# Reshaping a minibinder against the toxin RelE

The target, the bacterial addiction module toxin RelE: MRIRVTKRADAHIEQAAIWWEQNRPLSPGALDEELAEAFTLLISQPAIGAPALNAETRGVRRVHLARVHYYLYYRVRGEQIEVLALWHTSRGTSPPV

The starting design, a 70-residue minibinder: SAEDIRQFLAARAARRYNRQHGGNATPDEVVEAVRRYKAENPGATAGKILSSDPDEVREAIDQYRAKMAQ

A model of the two together, with the target as the first chain:
Amino acid sequence: MRIRVTKRADAHIEQAAIWWEQNRPLSPGALDEELAEAFTLLISQPAIGAPALNAETRGVRRVHLARVHYYLYYRVRGEQIEVLALWHTSRGTSPPV
Amino acid sequence: SAEDIRQFLAARAARRYNRQHGGNATPDEVVEAVRRYKAENPGATAGKILSSDPDEVREAIDQYRAKMAQ
């Protein structure tokens, strides 16, 4: 399985990383550790995430990055895992996937 | 693949370095810098350095660039 991070998801991750540098300087690697662990899990178990509940969603799933309070949204397309969004668990809206 | 994860983390480390220090470090440069740094600092893996310790990654890039400037 290959990992493909969409441009939108990459922007979400970059914004979260900047926030962590500014607001959680005593835990500087926490987001990247959670992302690395999640990607490792998804390569071996691509269907482990929960289905994203949306009538317009086409095969989108999410995993909980509990230590940093994000959901990682992804979709399996052939041999690729497409990472679609990183979304804080406190937001009342769903990401545009 | 484990290579995709490493490349992802290296790209993030390069962006962080460029944001903090200015410049145009690339993911390939970061991978090589960390490999050389790991050889001199046993007990750490490249993946762990890339994901857990931004200060080690910055030091690895600085050391690599200093050597390439000689």

The site on RelE combined a strand (Arg2, Ile3, Val5), nonpolar helical residues (Ile13, Leu35, Ala36, Phe39, Ile43) and acidic ones (Asp10, Glu14, Glu21, Asp32, Glu33). The binder met it mainly through its first helix. Each round applied several swaps to the best binder so far, called the parent sequence. All structures and binding changes here came from calculation, not experiment.

## Round 1

Asp4 was changed to Tyr, Phe8 to His and Arg12 to Ile. Asp4 had bonded to RelE's Arg2 and Ile3 backbone, Phe8 had nestled among its Val5, Ile13, Leu35 and Phe39, and Arg12 had formed salt bridges with its Glu14 and Asp32.

Predicted affinity fell sharply, and no reliable complex emerged. Losing charge pairs and nonpolar packing together probably cost too much.

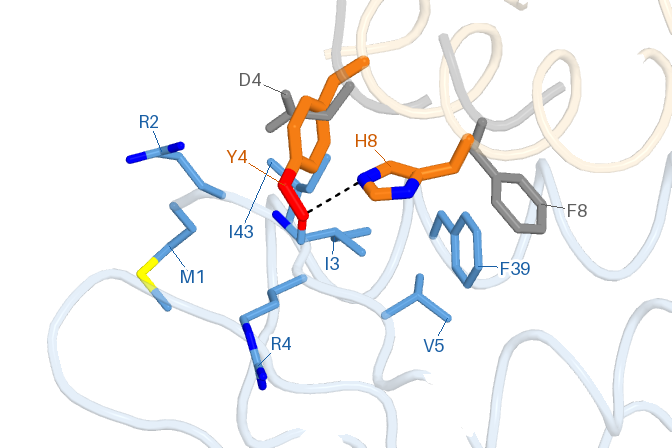
Phe8 to His and Asp4 to Tyr near RelE's Arg2, Ile3, Val5 and Phe39, with old side chains gray, new ones orange and target residues blue. These views use one predicted model apiece and draw its polar contacts as dashes; a bond that most other predictions lack is treated as absent in the text.

## Round 2

The swaps were Ala13 to Ile and Pro27 to Glu, at positions without steady target contact.

The variant scored below the parent sequence. Neither new residue engaged RelE, but the binder's Arg12 traded the target's Asp32 for Asp10, suggesting an indirect effect.

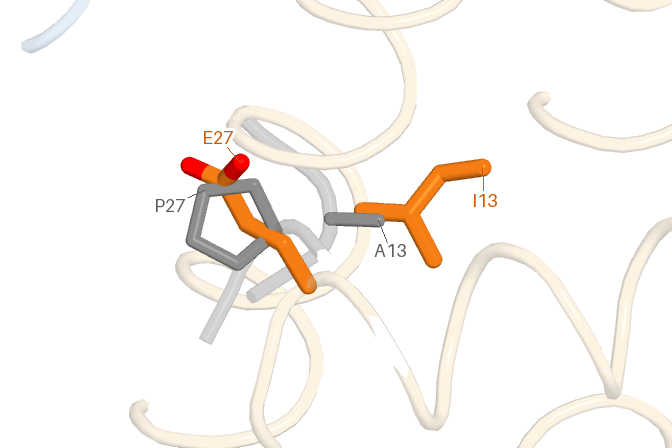
Ala13 to Ile and Pro27 to Glu, with no target residue near enough to draw.

## Round 3

Arg12 went to Lys, Arg15 to Glu and Arg16 to Leu. These arginines had faced RelE's acidic Asp10, Glu14, Glu21 and Asp32.

The calculation strongly disfavored the set and found no dependable docking. Removing positive charge while placing a carboxylate opposite other carboxylates likely spoiled the electrostatic match.

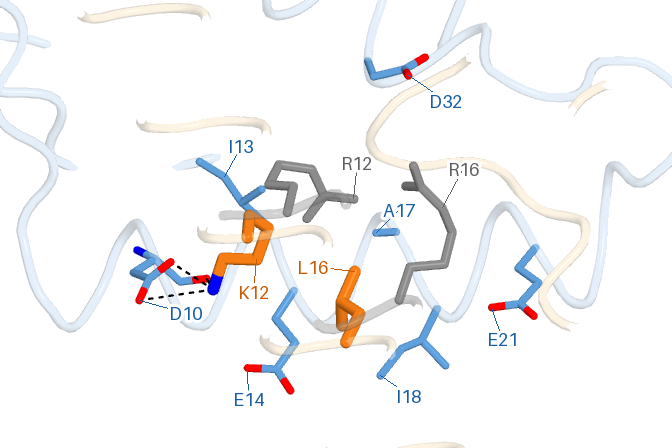
Arg12 to Lys and Arg16 to Leu beside RelE's Glu14, Glu21 and Asp32.

## Round 4

This round combined Arg12 to Met, Ile49 to Tyr and Gln63 to Arg. Only Arg12 had held steady contacts, lying against RelE's Ile13 and pairing with its Glu14 and Asp32.

Predicted affinity rose, and all three swaps entered the parent sequence. Met12 packed against the target's Ile13, Leu31, Asp32 and Leu35, Tyr49 hydrogen-bonded to its Thr40, and Arg63 made no lasting contact. Flexible, nonpolar methionine may have suited this mostly greasy pocket, though its contribution was not isolated.

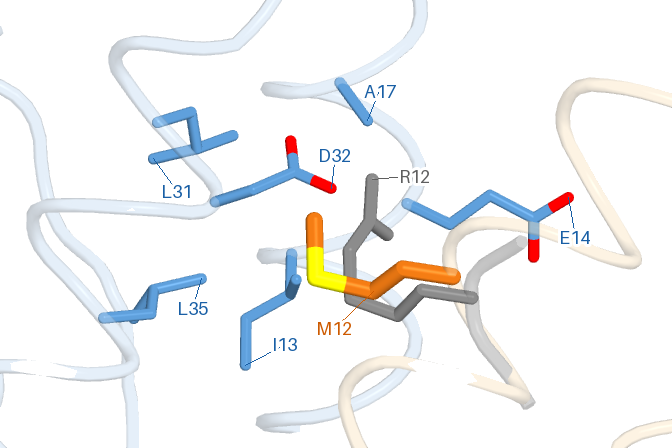
Arg12 to Met among RelE's Ile13, Leu31, Asp32 and Leu35.

## Round 5

Leu9 became Val, Arg15 became Asn and Arg19 became Phe. The leucine had rested on RelE's Asp32 and Ala36, while the arginines had paired with its Asp10 and Glu21, respectively.

The result scored far below the parent sequence, with its placement uncertain. Neither neutral replacement could form a salt bridge, a plausible cause.

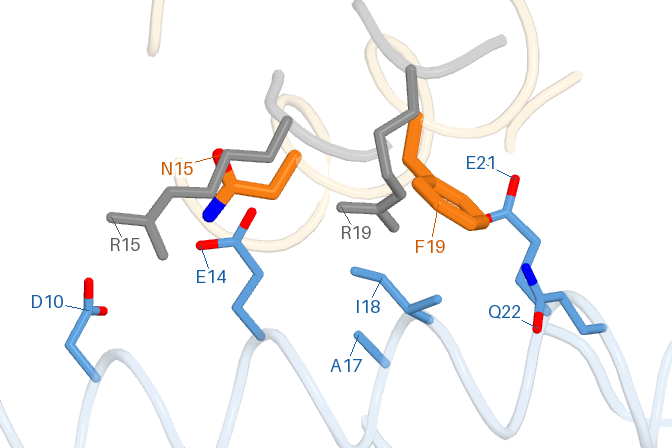
Arg19 to Phe and Arg15 to Asn, overlaid on the earlier pose, near RelE's Asp10, Glu14 and Glu21.

## Round 6

Ala13 to Ile was paired with Ala44 to Ser. Neither alanine had consistently touched the target.

The pair was computed to be unfavorable. The new isoleucine only grazed RelE's Asp32, and the serine found no partner. The contacts offered no clear explanation, although both variants carrying this isoleucine had lost ground.

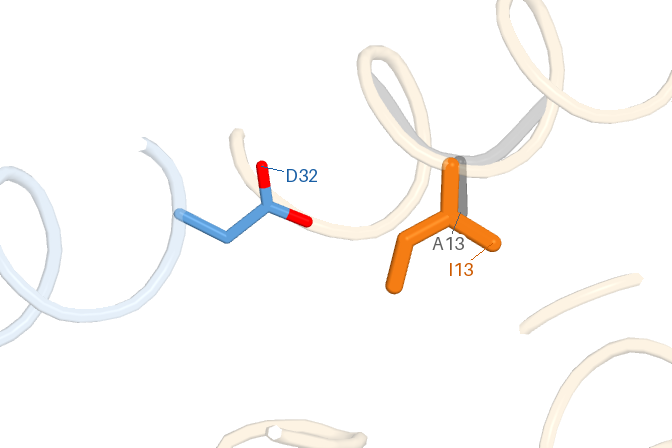
Ala13 to Ile near RelE's Asp32.

## Round 7

Tyr49, hydrogen-bonded to RelE's Thr40, was changed to Asp, and Ser52, which brushed its Glu33, to Met.

These swaps were expected to reduce affinity. Asp49 lost the hydrogen bond, presumably being too short, and Met52 added no real packing in return.

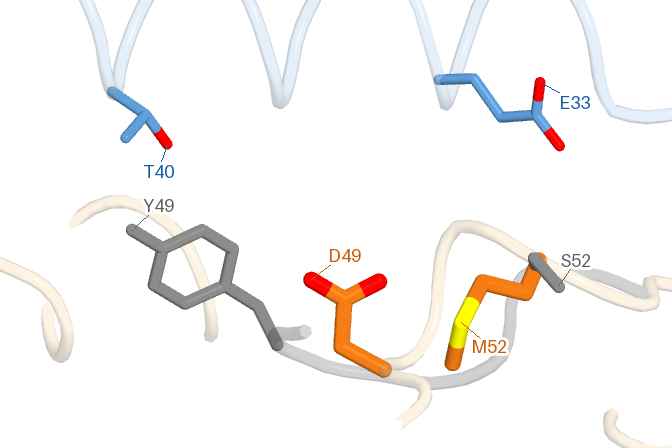
Ser52 to Met and Tyr49 to Asp near RelE's Glu33 and Thr40.

## Round 8

The swaps were Arg19 to Glu and Pro54 to Leu. Arg19 had lain on RelE's Ile18 and paired with its Glu21; Pro54 had touched its Pro28 and Gly29.

Predicted affinity fell steeply, leaving no trustworthy model of the complex. Charge reversal probably turned attraction into repulsion, though replacing the rigid proline may also have mattered.

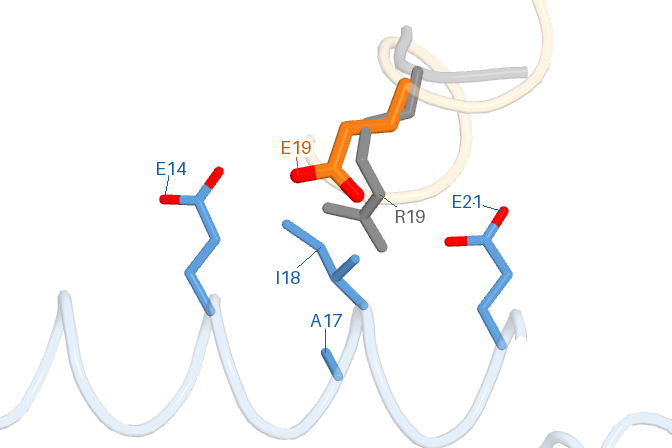
Arg19 to Glu, overlaid on the earlier pose, near RelE's Glu14, Ile18 and Glu21.

## Round 9

Met12, seated among RelE's Ile13, Leu31, Asp32 and Leu35, went to Asn. Glu59, outside the interface, went to Asp.

The calculation disfavored this variant. Asn12 hydrogen-bonded to the target's Asp32 but gave up methionine's packing, apparently a poor exchange.

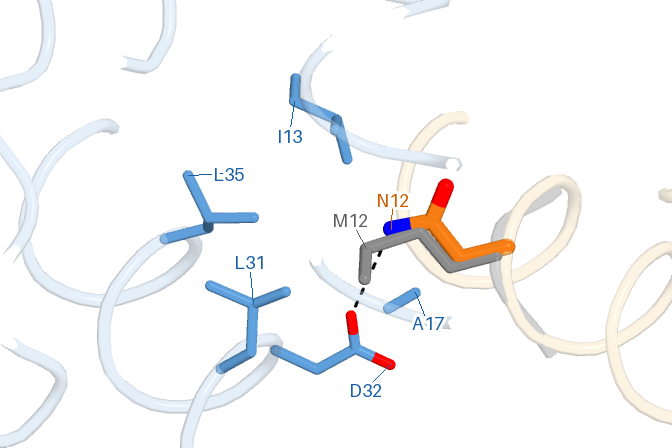
Met12 to Asn among RelE's Ile13, Leu31, Asp32 and Leu35.

## Round 10

Met12 was changed to Leu and Tyr49 to Phe, altering the residues that filled the pocket by RelE's Leu31 and bonded to its Thr40.

The variant scored below the parent sequence. Leu12 retained only the target's Ile13, and Phe49, lacking a hydroxyl, scarcely met Thr40. Even conservative swaps could evidently sacrifice reach or a hydrogen bond.

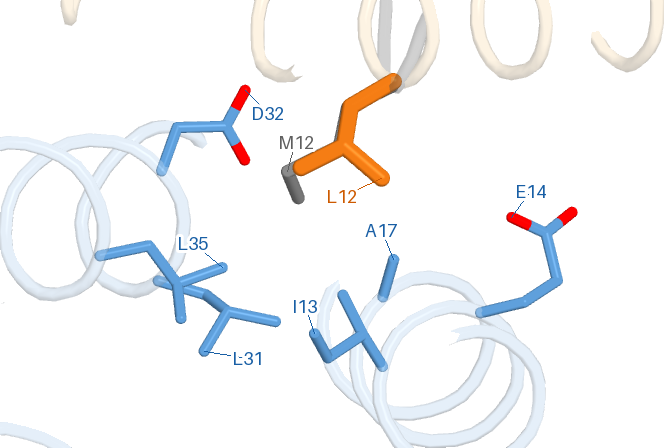
Met12 to Leu beside RelE's Ile13, Leu31 and Leu35.

## Round 11

Asp4 became Pro and Leu9 became Ile. Asp4 had bonded to RelE's Arg2 and Ile3 backbone, and Leu9 had covered its Asp32 and Ala36.

Predicted affinity fell. Pro4 made no steady contact, Ile9 kept only Ala36, and the binder's Ser1 lost its backbone bond to the target's Met1. The binder's N-terminus seemed to have come loose from the strand.

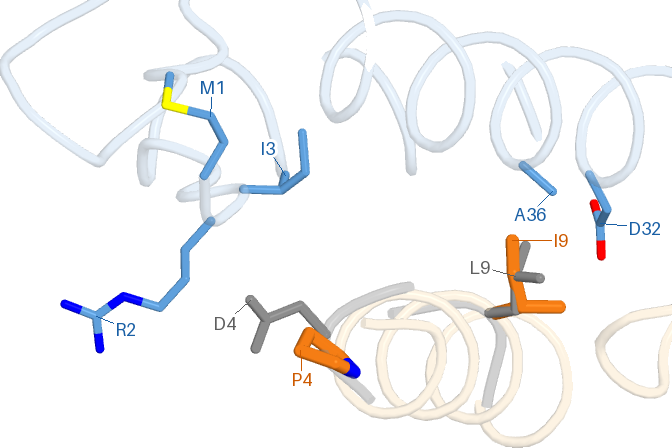
Leu9 to Ile and Asp4 to Pro near RelE's Arg2, Ile3, Asp32 and Ala36.

## Round 12

Ser1, backbone-bonded to RelE's Met1, went to Thr. Phe8, packed against its Val5, Ile13 and Phe39, went to Lys.

The combination was computed to be highly unfavorable. Thr1 preserved the backbone bond, whereas Lys8 touched only Val5. A charged chain replacing a ring in nonpolar surroundings was the likelier cause.

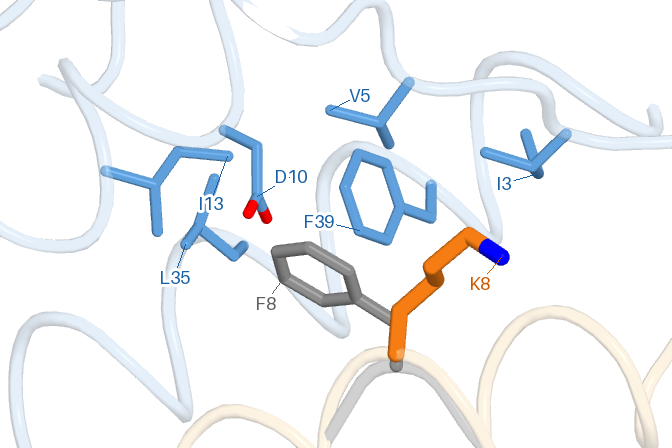
Phe8 to Lys among RelE's Val5, Ile13, Leu35 and Phe39.

## Round 13

The swaps were Met12 to His, in the pocket lined by RelE's Ile13, Leu31 and Leu35, and Tyr49 to Ser, at the hydrogen bond to its Thr40.

They were expected to reduce affinity greatly. His12, like asparagine, bonded to the target's Asp32 without filling the pocket, and Ser49 merely skimmed its Ala36. A hydroxyl on so short a side chain apparently could not reach Thr40.

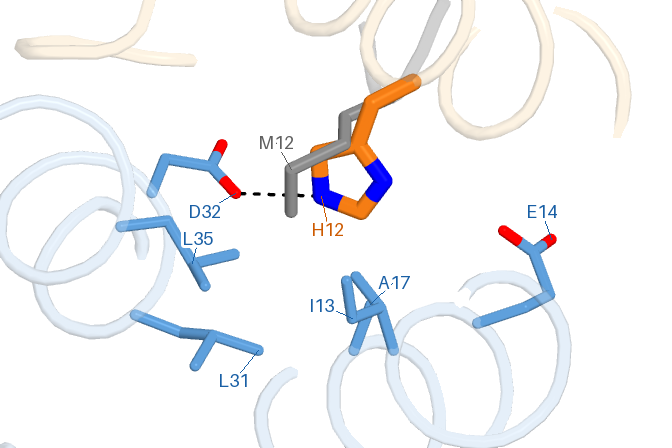
Met12 to His among RelE's Ile13, Leu31, Asp32 and Leu35.

## Round 14

Arg15 was changed to His, Arg16 to Tyr and Gln20 to Lys. The arginines had paired with RelE's Asp10 and Asp32, respectively, and Gln20 had lightly touched its Glu21.

This variant scored far below the parent sequence and could not be docked convincingly. A lysine at the periphery presumably could not replace the lost salt bridges.

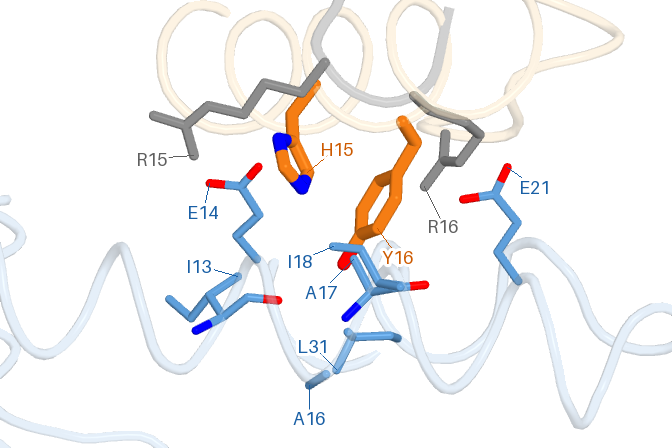
Arg16 to Tyr and Arg15 to His, overlaid on the earlier pose, near RelE's Glu14, Ala17 and Glu21.

## Round 15

Met12 and Ser52 each became Tyr. The former had occupied the pocket by RelE's Leu31 and Leu35; the latter had just reached its Glu33.

The calculation disfavored the pair. Tyr12 lay on the target's Ile13, Ala17 and Asp32, missing both leucines, and Tyr52 only grazed Asp32. The binder's Tyr49 also lost its hydrogen bond, so the added bulk may have shifted the fit.

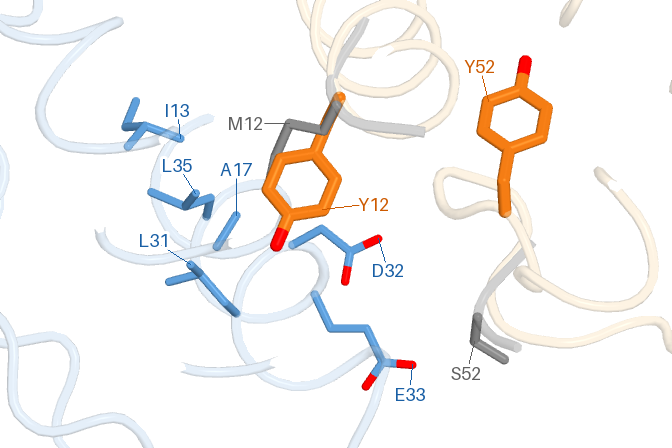
Met12 to Tyr and Ser52 to Tyr near RelE's Ile13, Ala17, Asp32 and Glu33.

## Round 16

Phe8, resting on RelE's Val5, Ile13 and Phe39, went to Tyr. Val30, with no steady target contact, went to Lys.

Predicted affinity rose, and both swaps were carried forward. Tyr8 kept the same partners, and Lys30 had none. The binder's Thr45 gained a backbone hydrogen bond to RelE's Glu33 and packing on its Ala36 and Glu37, while the binder's Pro54 lost contact. This adjustment may have explained the gain, but neither swap could be credited alone.

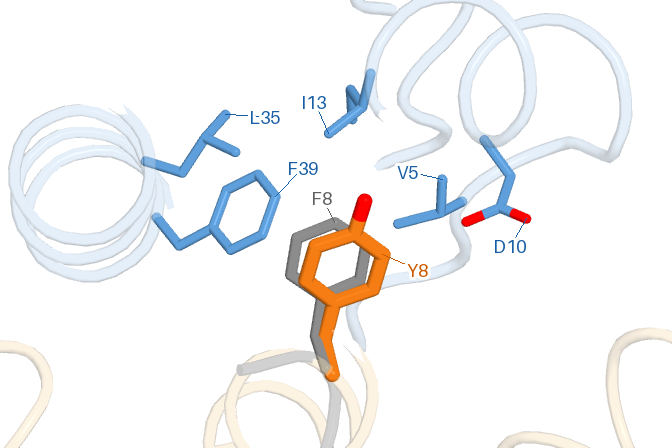
Phe8 to Tyr among RelE's Val5, Ile13, Leu35 and Phe39.

## Round 17

Ile5 became Tyr and Arg16 became Asp. Ile5 had fitted against RelE's Ile3, Phe39 and Ile43; Arg16 had touched its Glu21 and paired with its Asp32.

Predicted affinity fell drastically, and no credible binding mode remained. Crowding by the ring and repulsion between acids were both plausible causes.

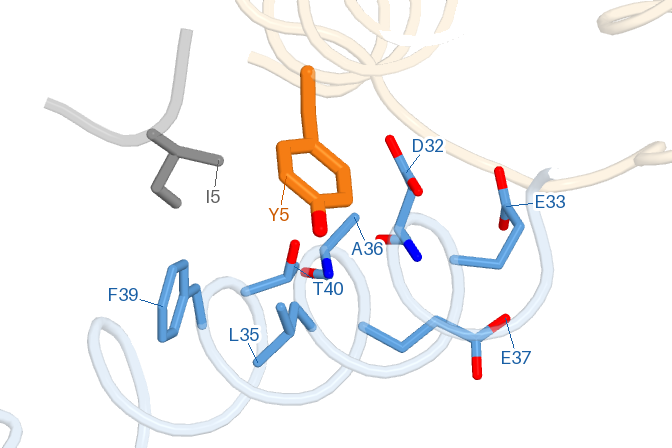
Ile5 to Tyr, overlaid on the earlier pose, near RelE's Ala36, Phe39 and Thr40.

## Round 18

Arg15, salt-bridged to RelE's Asp10 and Glu14, was changed to Lys, and Ala69, marginally touching its Lys7, to Gly.

The variant scored about level with the parent sequence and was not adopted. Lys15 kept the Asp10 bridge but not the Glu14 one, and Gly69 made no steady contact. Retaining positive charge at position 15 seemed sufficient.

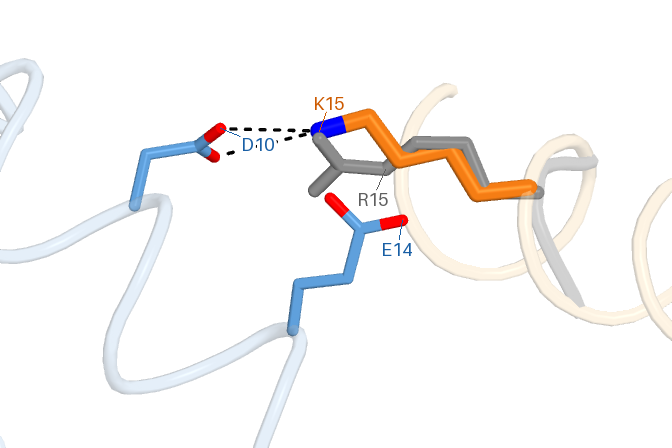
Arg15 to Lys beside RelE's Asp10 and Glu14.

## Round 19

Tyr8, packed on RelE's Val5, Ile13 and Phe39, returned to Phe, while the binder's Glu32, away from the interface, went to Ala.

The calculation favored this pair, and both were kept. Phe8 added contact with the target's Leu35, perhaps settling better without the hydroxyl. Ala32 had no target partner, but removing an acid may have helped near an acidic surface. With Phe8 restored, the net gain since round 15 rested on the swaps at binder positions 30 and 32.

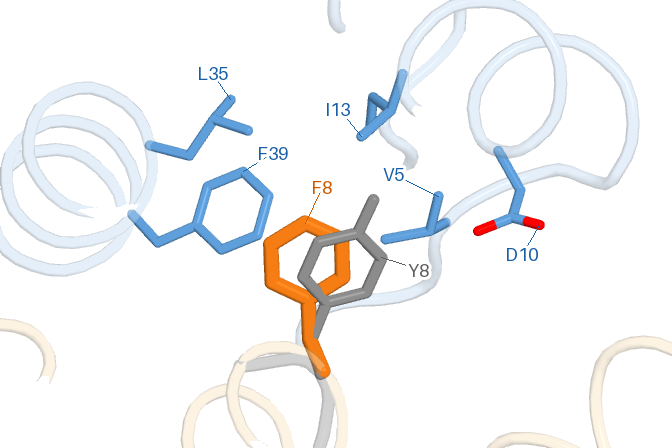
Tyr8 to Phe among RelE's Val5, Ile13, Leu35 and Phe39.

## What RelE asks of a binder

Round 19 gave the best design overall: SAEDIRQFLAAMAARRYNRQHGGNATPDEKVAAVRRYKAENPGATAGKYLSSDPDEVREAIDRYRAKMAQ

It scored far above the start, with a confidently predicted interface, and differed by Arg12 to Met, Val30 to Lys, Glu32 to Ala, Ile49 to Tyr and Gln63 to Arg.

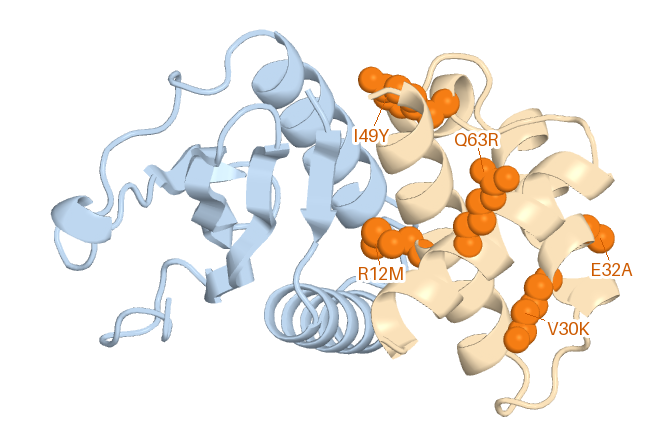
The final complex, with RelE pale blue, the binder pale orange and side chains differing from the start as orange spheres.

The predictions favored a nonpolar face on the binder's first helix: Ile5 against RelE's Phe39 and Ile43, Phe or Tyr at position 8 against its Val5, Ile13 and Phe39, Leu9 over its Ala36, and flexible Met12 reaching its Leu31 and Leu35. Alongside, they favored positive charge at binder positions 15, 16 and 19, facing the target's Asp10, Glu14, Glu21 and Asp32. Hydrogen bonds completed the modelled interface, notably from Ser1 and Asp4 to RelE's N-terminal backbone, from Thr45 and Ala46 to its Glu33, and from Tyr49 to its Thr40.

Because swaps came in groups, individual preferences remained inferences. The calculation disfavored variants with neutral or acidic residues replacing those three arginines, His or Lys at position 8, polar, branched or aromatic substitutes for Met12, proline at position 4, or loss of the long, hydroxyl-tipped side chain at position 49.